# Mutations in an antibody Fv directed at cytochrome c oxidase assembly factor 6

The Fv covers a largely helical surface of cytochrome c oxidase assembly factor 6, where a small hydrophobic patch lies beside a polar stretch rich in serine and aspartate. Every structure and effect on binding described here comes from computation, not experiment.

Target sequence: MAKLHSSEREDTQVVTRSEREKCWIARDKYFACLDKNRIMSVANQDSSMCANERSDVDSLCRQSWVDYFIQRRERNLQIDAMKRFRTQQAYDELEARESASREELRNKFVKR

Starting Fv: VH: EVQLQQSGPVLVKPGASVKISCKASGYDFTDNAMHWVRQSNGKSLEWIGRIHPFYDTASYKHNFKDKASLTVDKSSSTAYMELHSLTSEDSAVYYCARGDFDYWGQGTTLTVSS VL: QAVVTQESALTTSPGETVTLTCRSSTGAVTTSNFANWVQEKPDHLFTGLIAGTSNRLPGVPARFSGSLIGDKAALTITGAQTEDEAIYFCALGYRGLWVFGGGTKLTVL

Predicted structure:
């Protein structure tokens, strides 16, 4: 079964620095591909994007690490989206205040 | 155009080893993994394993771990599969295929006969 | 060990819609299995059609589409043509390892 062939390390086996570095590079390439295709959640797709890059991650990384990296990416993207939403809301409020101030000044000038 | 050109047919006796080549052209060889697949009796396909030239690492289906050894030569854009301890059950047509199974080599017929 | 099962043979007519399926012995096929579809024509001519469940590969006619239907991966040929007579294999990924189905022989009469 594919699960038994993954490099999942449930016992005392040690992952070398070289193996870890290859895993991290493969992860970053997979996430870059997901970013390029605007994929926010891996689990919620009707289609599997970046299959070639995902196969590299699956072969080079322990499965528990793959699950962790994907969960962390999704959480970070959700946090970033929330920050952008709040920043845009603040910017929209500032523009509304400046527009109201311009209109208030015009009204004073015209009554004169 | 993407092309995968495999080495020619091989006839060997049981117990021998053979090395099959797959020369890639028309794309950056290091950007894609290469799969190896065999077709027995002109019908069923068996996935043997996969090697990625950039990482220079291979993964194998469990039953092929002792049968096949996958390597690459980046300077010649060529993937290799060495098959060990051959028996008549290994007689098949062997294919290389690019990472999305999109492009396939023409096949290499291996006949193991006493 | 996973077994991938396909219909052994299907017959259709030109202009008809036909659906080929691909079942996994381990459970429902999901997008995590990255279902691939490959066409074998006479003289051992293998060509990829669909990668990653539904992504049509370049140069593949629009009548070929991939999807998940129920617990299976599916290849649908909408408006089959006589040149579509071929053997169709699916391949399912399992954490970086792959298993091919037995292939479906499609006859177009």
């Amino acid at each position: 079964m594919a699960k038994l062939h993954s490099s999942e390390r449930e016992d005392t086996q040690v992952v070398t620095r070289s193996e870890r570095e290859k895993c991290w590079i493969a992860r970053d390439k997979y996430f870059a591909c997901l970013d390029k295709n605007r994929i926010m959640s891996v689990a919620n797709q009707d289609s599997s994007m970046c299959a070639n890059e995902r196969s590299d991650v699956d072969s080079l990384c322990r499965q528990s690490w793959v699950d962790y990296f994907i969960q962390r990416r999704e959480r970070n993207l959700q946090i970033d989206a929330m920050k952008r939403f709040r920043t845009q809301q603040a910017y929209d409020e500032l523009e509304a205040r400046e527009s109201a101030s311009r209109e208030e000044l015009r009204n004073k000038f015209v009554k004169r | 155009e993407v092309q995968l050109q495999q080495s020619g047919p091989v006839l060997v006796k049981p117990g021998a080893s053979v090395k099959i080549s797959c020369k890639a052209s028309g794309y950056d060889f290091t950007d894609n993994a290469m799969h190896w697949v065999r077709q027995s009796n002109g019908k069923s396909l068996e996935w043997i394993g996969r090697i990625h030239p950039f990482y220079d690492t291979a993964s194998y289906k469990h039953n092929f771990k002792d049968k096949a050894s996958l390597t690459v030569d980046k300077s010649s854009s060529t993937a290799y599969m060495e098959l060990h301890s051959l028996t008549s059950e290994d007689s098949a047509v062997y294919y290389c295929a690019r990472g999305d199974f999109d492009y396939w080599g023409q096949g290499t017929t291996l006949t193991v006969s006493s | 060990q996973a077994v991938v099962t396909q219909e052994s043979a299907l017959t259709t007519s030109p202009g008809e819609t036909v659906t080929l399926t691909c079942r996994s012995s381990t459970g429902a096929v999901t997008t995590s299995n990255f279902a691939n579809w490959v066409q074998e024509k006479p003289d051992h001519l293998f060509t990829g059609l669909i990668a990653g469940t539904s992504n049509r590969l370049p140069g593949v006619p629009a009548r070929f589409s991939g999807s998940l239907i129920g617990d299976k991966a599916a290849l649908t040929i909408t408006g089959a043509q006589t040149e579509d007579e071929a053997i169709y294999f699916c391949a399912l990924g399992y954490r970086g390892l792959w298993v091919f189905g037995g292939g479906t022989k499609l006859t177009v009469l």

Numbering is sequential along each chain rather than by an antibody scheme. Initially, CDR-H2 covers target Ile25, Ala26, Asp56 and Leu60, while CDR-L2 hydrogen-bonds to target Ser47 and Ser48.

## 1. Heavy-chain T57V/light-chain F34I

Heavy-chain Thr57 rests against target Leu60, and light-chain Phe34 against target Ser48, Ala51 and Arg54. The mutant's predicted classification is strongly affinity-enhancing, and both mutations are kept.

The pose shifts: Val57 contacts target Lys22 and Leu60, Ile34 meets target Ser55, and some other heavy-chain contacts disappear. Valine replaces a hydroxyl with a methyl, which may suit the nonpolar surroundings, and the smaller isoleucine may let the Fv settle differently. Their contributions cannot be separated.

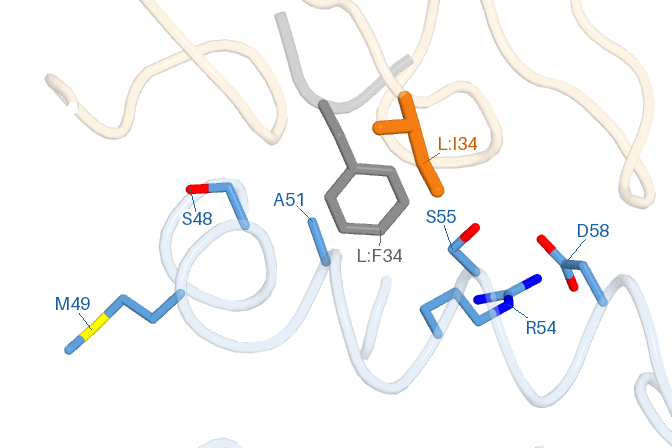
Light-chain F34I, with the old side chain gray, the new one orange, and target residues including Ser48, Ala51, Arg54 and Ser55 blue. These views use one predicted model apiece and draw its polar contacts as dashes; some don't hold up in repeat predictions, and the text doesn't count them.

## 2. Light-chain N55H/R95G

Light-chain Asn55 now only grazes target Ser48 and Met49, while Arg95 lies against target Gln63. In silico, affinity improves over the best design so far, and both mutations carry forward.

His55 fits against target Ser48 and Met49, its backbone hydrogen-bonding to the serine. Gly95 makes little contact, but light-chain Tyr94 now meets target Gln63, and light-chain Ser54 bonds to the target Gln45 backbone. Closer CDR-L2 packing or removal of the long, charged arginine could be responsible.

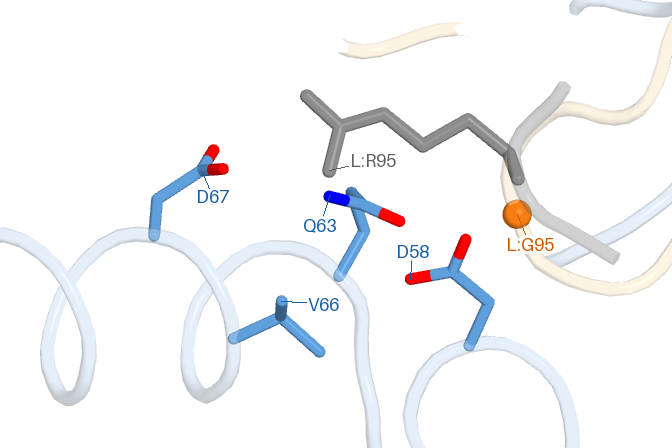
Light-chain R95G near target Asp58 and Gln63.

## 3. Heavy-chain D100L/light-chain T53V

Heavy-chain Asp100 skims target Ala51 and Asn52, and light-chain Thr53 skims target Gln45. Modelling suggests that the pair may render the Fv more potent at binding, and it becomes the best design so far.

Leu100 packs against target Ala51 and Asn52, whereas Val53 stays peripheral. One plausible benefit is the removal of a carboxylate, which is costly to shield from water without a partner.

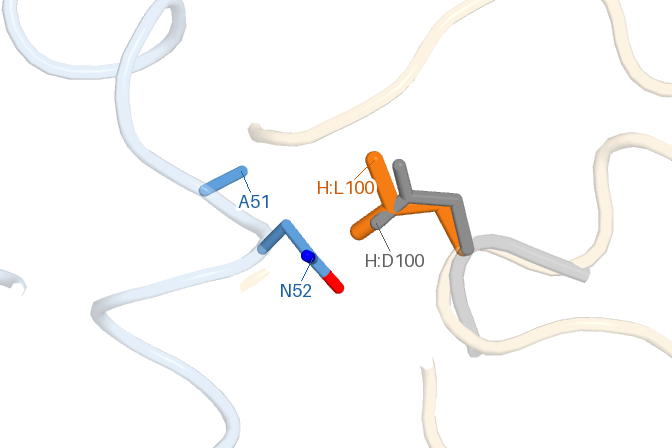
Heavy-chain D100L beside target Ala51 and Asn52.

## 4. Heavy-chain Y55F/light-chain G52N

Heavy-chain Tyr55 sits against target Lys22, Ile25, Ala26 and Leu60, its backbone hydrogen-bonding to the lysine. Light-chain Gly52 lightly touches target Ser48 and Ala51. The computed classification is strongly affinity-reducing, and the mutant is discarded.

Phe55 retains the tyrosine's contacts, and Asn52 engages target Ser48 and Ala51. However, the pose shifts, and light-chain Ser54 and His55 lose contacts. A side chain replacing glycine may displace CDR-L2, although the missing tyrosine hydroxyl could also matter.

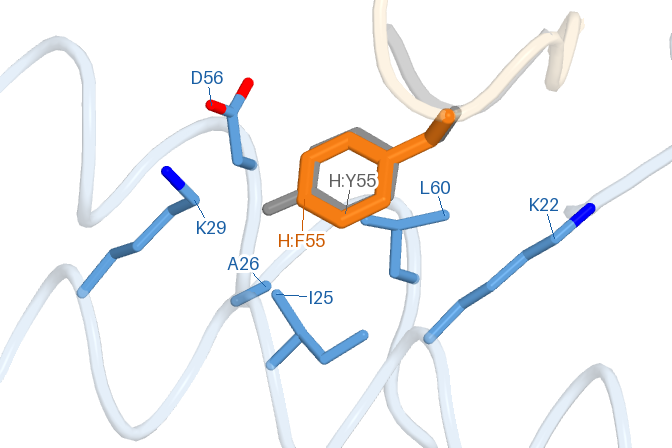
Heavy-chain Y55F among target Lys22, Ile25, Ala26 and Leu60.

## 5. Light-chain H55P/G96D

Light-chain His55 contacts target Ser48, and Gly96 shares a backbone-to-backbone hydrogen bond with target Asp58. In silico, affinity is on par with the best design so far, which stands.

Pro55 and Asp96 lose their predecessors' backbone bonds but lean on target Ser48 and Ser59, respectively. Light-chain Ser54 also loses its hydrogen bonds, suggesting that these polar links are replaceable.

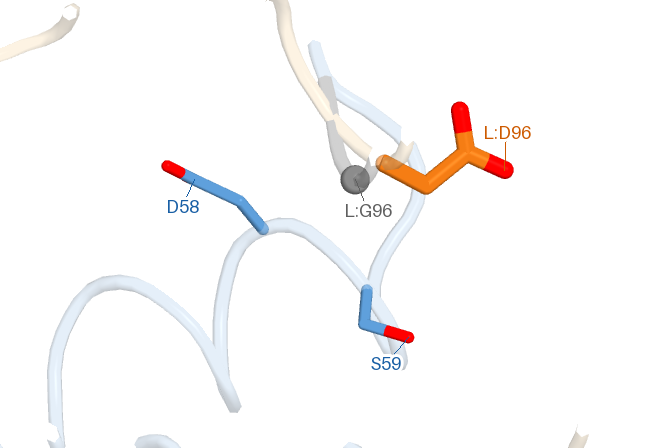
Light-chain G96D beside target Asp58 and Ser59.

## 6. Heavy-chain V57Y/light-chain I34F

Heavy-chain Val57 contacts target Lys22 and Leu60, while light-chain Ile34 contacts target Arg54 and Ser55. The mutations are predicted to render the Fv far less potent at binding, and neither is kept.

In a shifted pose, Tyr57 retains only target Leu60, and Phe34 trades target Ser55 for Ala51. Together with the first mutant, this suggests that an aromatic ring is too bulky at one or both positions.

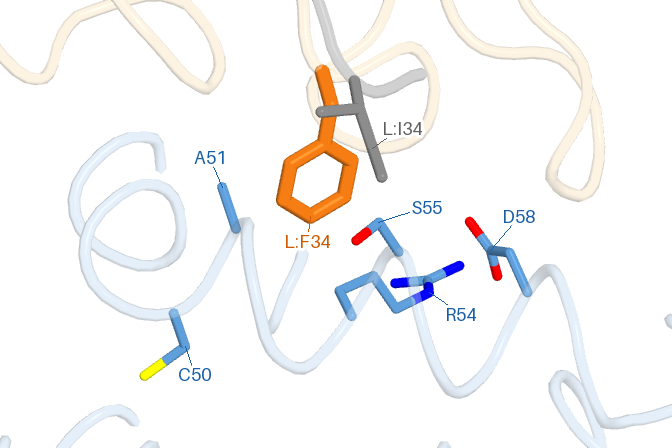
Light-chain I34F near target Ala51, Arg54 and Ser55.

## 7. Heavy-chain Y55E/light-chain G96H

Heavy-chain Tyr55 covers the hydrophobic patch, and light-chain Gly96 bonds to the target Asp58 backbone. The modelled classification is strongly affinity-reducing, so the pair is dropped.

No reliable pose emerges, leaving the new contacts unknown. Glutamate is probably a poor match for target Ile25, Ala26 and Leu60, though the histidine may contribute.

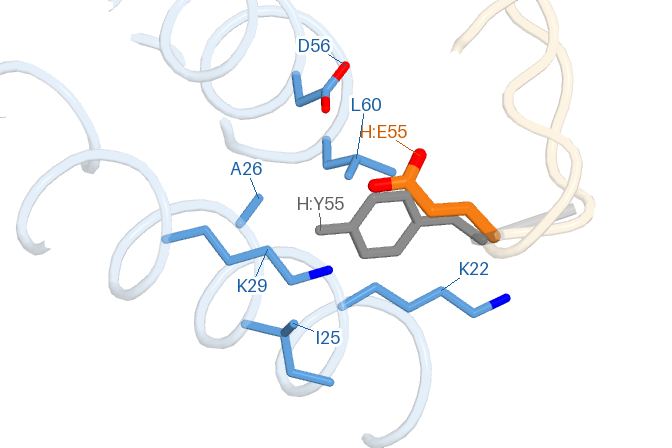
Heavy-chain Y55E laid onto the earlier design's pose, with target Lys22, Ile25, Ala26 and Leu60.

## 8. Heavy-chain N32L/light-chain S54F

Heavy-chain Asn32 brushes target Asn52, while light-chain Ser54 hydrogen-bonds to target Ser48 and the Gln45 backbone. Computed affinity roughly matches the best design so far, and neither mutation is adopted.

Leu32 and Phe54 pack against those same partners. The added surface contact may offset the lost hydrogen bonds.

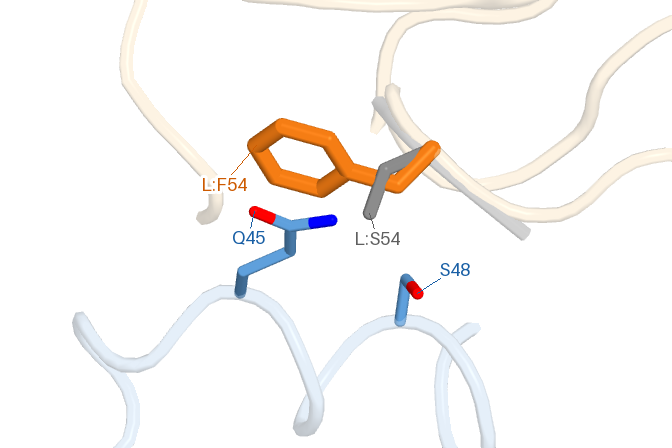
Light-chain S54F beside target Gln45 and Ser48.

## 9. Heavy-chain Y55L/light-chain S54L

Heavy-chain Tyr55 spans target Lys22, Ile25, Ala26 and Leu60, and light-chain Ser54 links target Gln45 and Ser48. The two leucines are expected to render the Fv far less potent at binding and are rejected.

The complex is too uncertain for contacts to be assigned. Since light-chain position 54 tolerates phenylalanine, the likelier cause is loss of the tyrosine, whose broad ring leucine may be unable to replace.

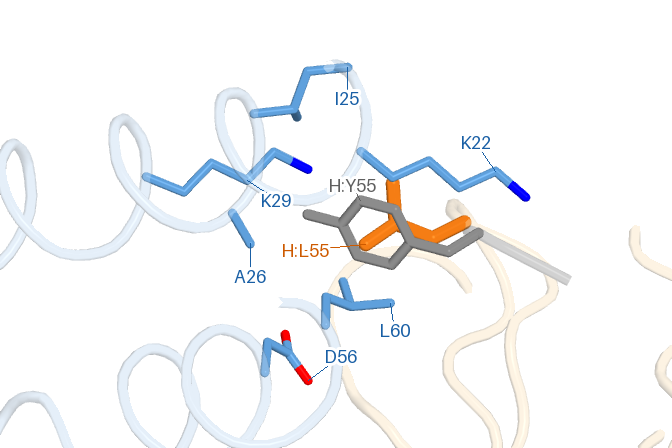
Heavy-chain Y55L with target Lys22, Ile25, Ala26 and Leu60.

## 10. Light-chain V53T/G93S

Light-chain Val53 scarcely reaches target Gln45, and Gly93 has no consistent target contact. The predicted classification is affinity-neutral, and the mutant is set aside.

Thr53 rests on target Gln45, Ser93 grazes target Asp58, and the heavy-chain Tyr60 backbone bonds to target Glu8. Tolerance of the restored threonine hints that heavy-chain D100L matters more in the third mutant, although G93S complicates that comparison.

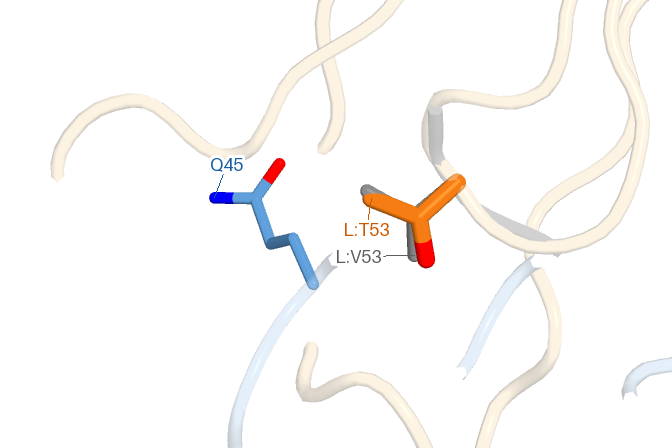
Light-chain V53T beside target Gln45.

## 11. Light-chain T31S/H55D

Light-chain Thr31 bonds to the target Val42 backbone and touches target Ala43 and Gln45, while His55 engages target Ser48. In silico, affinity is level with the best design so far, which is retained.

The pose shifts, with Ser31 contacting target Gln45 and Ser48 and Asp55 disengaging. Light-chain Ser54 loses its hydrogen bonds, but new ones from the light-chain Gly52 backbone to target Ser47 and Ser48 may compensate.

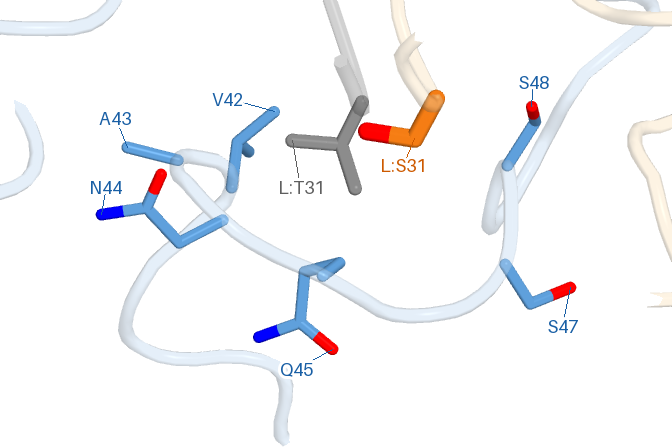
Light-chain T31S near target Val42, Ala43, Gln45 and Ser48.

## 12. Heavy-chain S59T/L100N

Heavy-chain Ser59 hydrogen-bonds to the target's Ser59, and Leu100 lies against target Ala51 and Asn52. The mutations are predicted to leave the Fv about equally potent at binding and are not carried forward.

Thr59 makes only slight contact, Asn100 retains target Asn52, and heavy-chain Asn32 regains a hydrogen bond to that residue. At position 100, being uncharged may matter more than being hydrophobic.

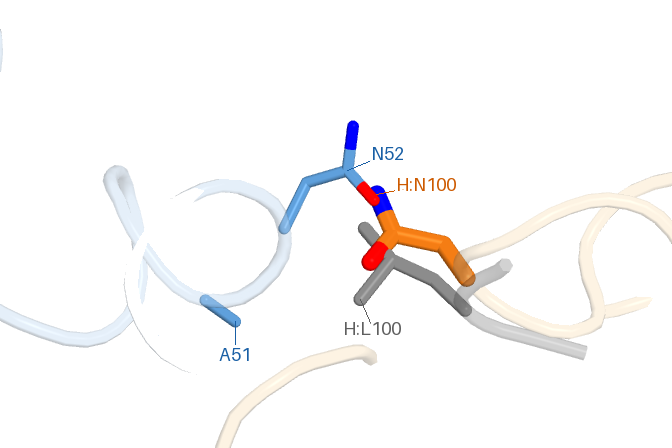
Heavy-chain L100N beside target Ala51 and Asn52.

## 13. Heavy-chain H52N/light-chain S32H

Heavy-chain His52 hydrogen-bonds to target Asp56, and light-chain Ser32 skims target Arg54 and Asp58. The computed classification is affinity-neutral, and neither mutation is kept.

Heavy-chain Asn52 preserves the bond, suggesting that either donor suffices. His32 reaches target Met1, Val42 and Ile70 and bonds through its backbone to target Arg54, while heavy-chain Ser59 loses its bond. The contacts do not explain why the wider footprint brings no gain.

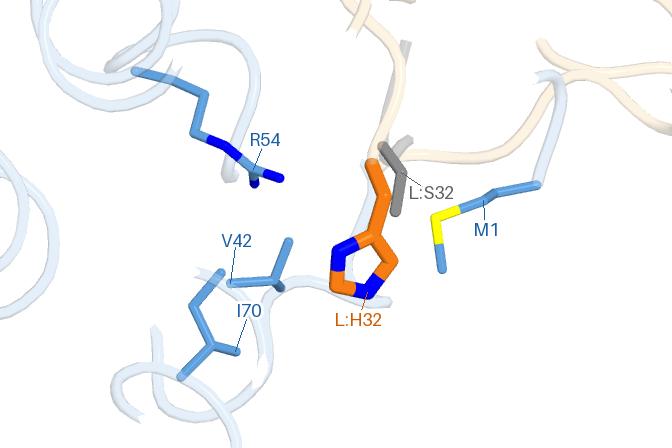
Light-chain S32H among target Met1, Val42, Arg54 and Ile70.

## 14. Light-chain S32T/G96A

Light-chain Ser32 lies at the fringe of target Arg54 and Asp58, and Gly96 bonds to the latter's backbone. Modelled affinity is comparable to that of the best design so far, which stays unchanged.

Thr32 meets target Arg54, and Ala96 exchanges the backbone bond for contact with target Ser59. These small changes may cancel out.

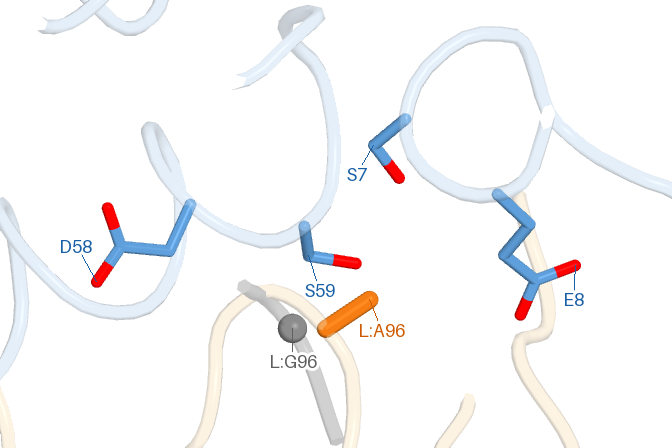
Light-chain G96A near target Asp58 and Ser59.

## 15. Light-chain S54E/W98L

Light-chain Ser54 hydrogen-bonds to target Gln45 and Ser48, while Trp98 just reaches target Ser55. By prediction, the pair renders the Fv less potent at binding, and it is discarded.

Glu54 touches target Gln45 and bonds to the target Asp46 backbone, but sits near that aspartate's negative charge. Leu98 has no stable contact. Repulsion is a plausible cause, though removing the tryptophan could also disturb loop support.

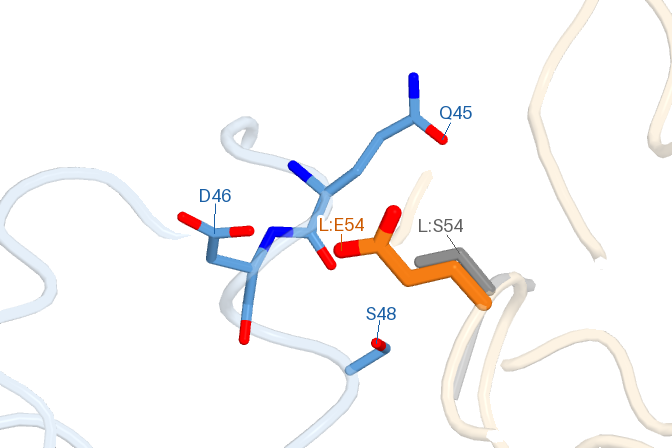
Light-chain S54E beside target Gln45, Asp46 and Ser48.

## 16. Light-chain A51T/G95V

Light-chain Ala51, in the framework, grazes target Ser48, and Gly95 grazes target Asp58 and Gln63. The predicted classification is affinity-neutral, and the mutant is not adopted.

Thr51 remains marginal, while Val95 packs against target Gln63. Position 95 therefore seems not to require glycine.

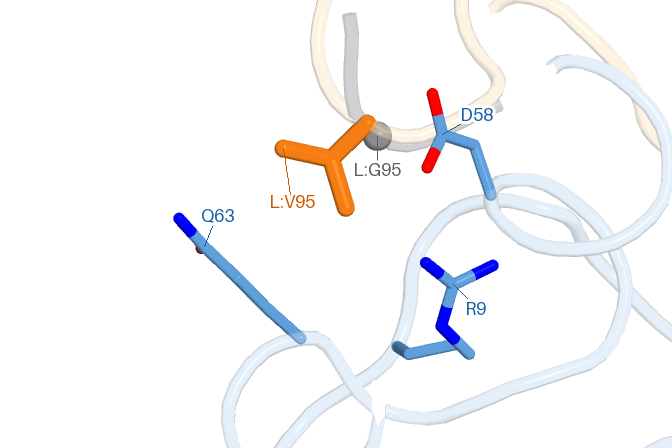
Light-chain G95V near target Arg9, Asp58 and Gln63.

## Final design and target preferences

The overall best is the third mutant, combining heavy-chain T57V/D100L with light-chain F34I/T53V/N55H/R95G. Its interface is modelled with confidence, and its predicted binding is far better than that of the starting Fv.

Final Fv: VH: EVQLQQSGPVLVKPGASVKISCKASGYDFTDNAMHWVRQSNGKSLEWIGRIHPFYDVASYKHNFKDKASLTVDKSSSTAYMELHSLTSEDSAVYYCARGLFDYWGQGTTLTVSS VL: QAVVTQESALTTSPGETVTLTCRSSTGAVTTSNIANWVQEKPDHLFTGLIAGVSHRLPGVPARFSGSLIGDKAALTITGAQTEDEAIYFCALGYGGLWVFGGGTKLTVL

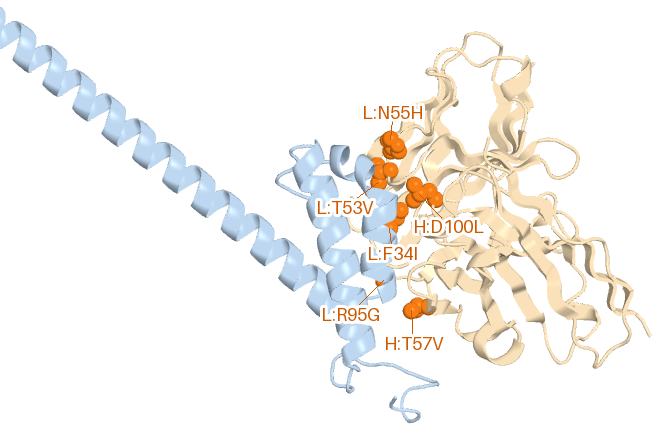
The whole final complex, with the target pale blue, the Fv pale orange, and side chains that differ from the start as orange spheres.

The predictions favor tyrosine at heavy-chain 55, covering target Lys22, Ile25, Ala26 and Leu60. Every mutant replacing it fares far worse, although each carries a second mutation. They also favor compact, branched hydrophobic residues at heavy-chain 57 and light-chain 34, tested only together. Target Asp56 is held by a salt bridge from heavy-chain Arg50, which is never varied, and a hydrogen-bond donor at heavy-chain 52. Uncharged residues appear to suit heavy-chain 100, and small neutral ones light-chain 95.

Hydrogen bonds around target Gln45 and Ser48 seem exchangeable, and extra peripheral contacts bring little predicted benefit. Subject to the same pairing of mutations, the predictions argue against aromatic bulk at heavy-chain 57 and light-chain 34, asparagine in place of light-chain Gly52, and negative charge at light-chain 54 beside target Asp46.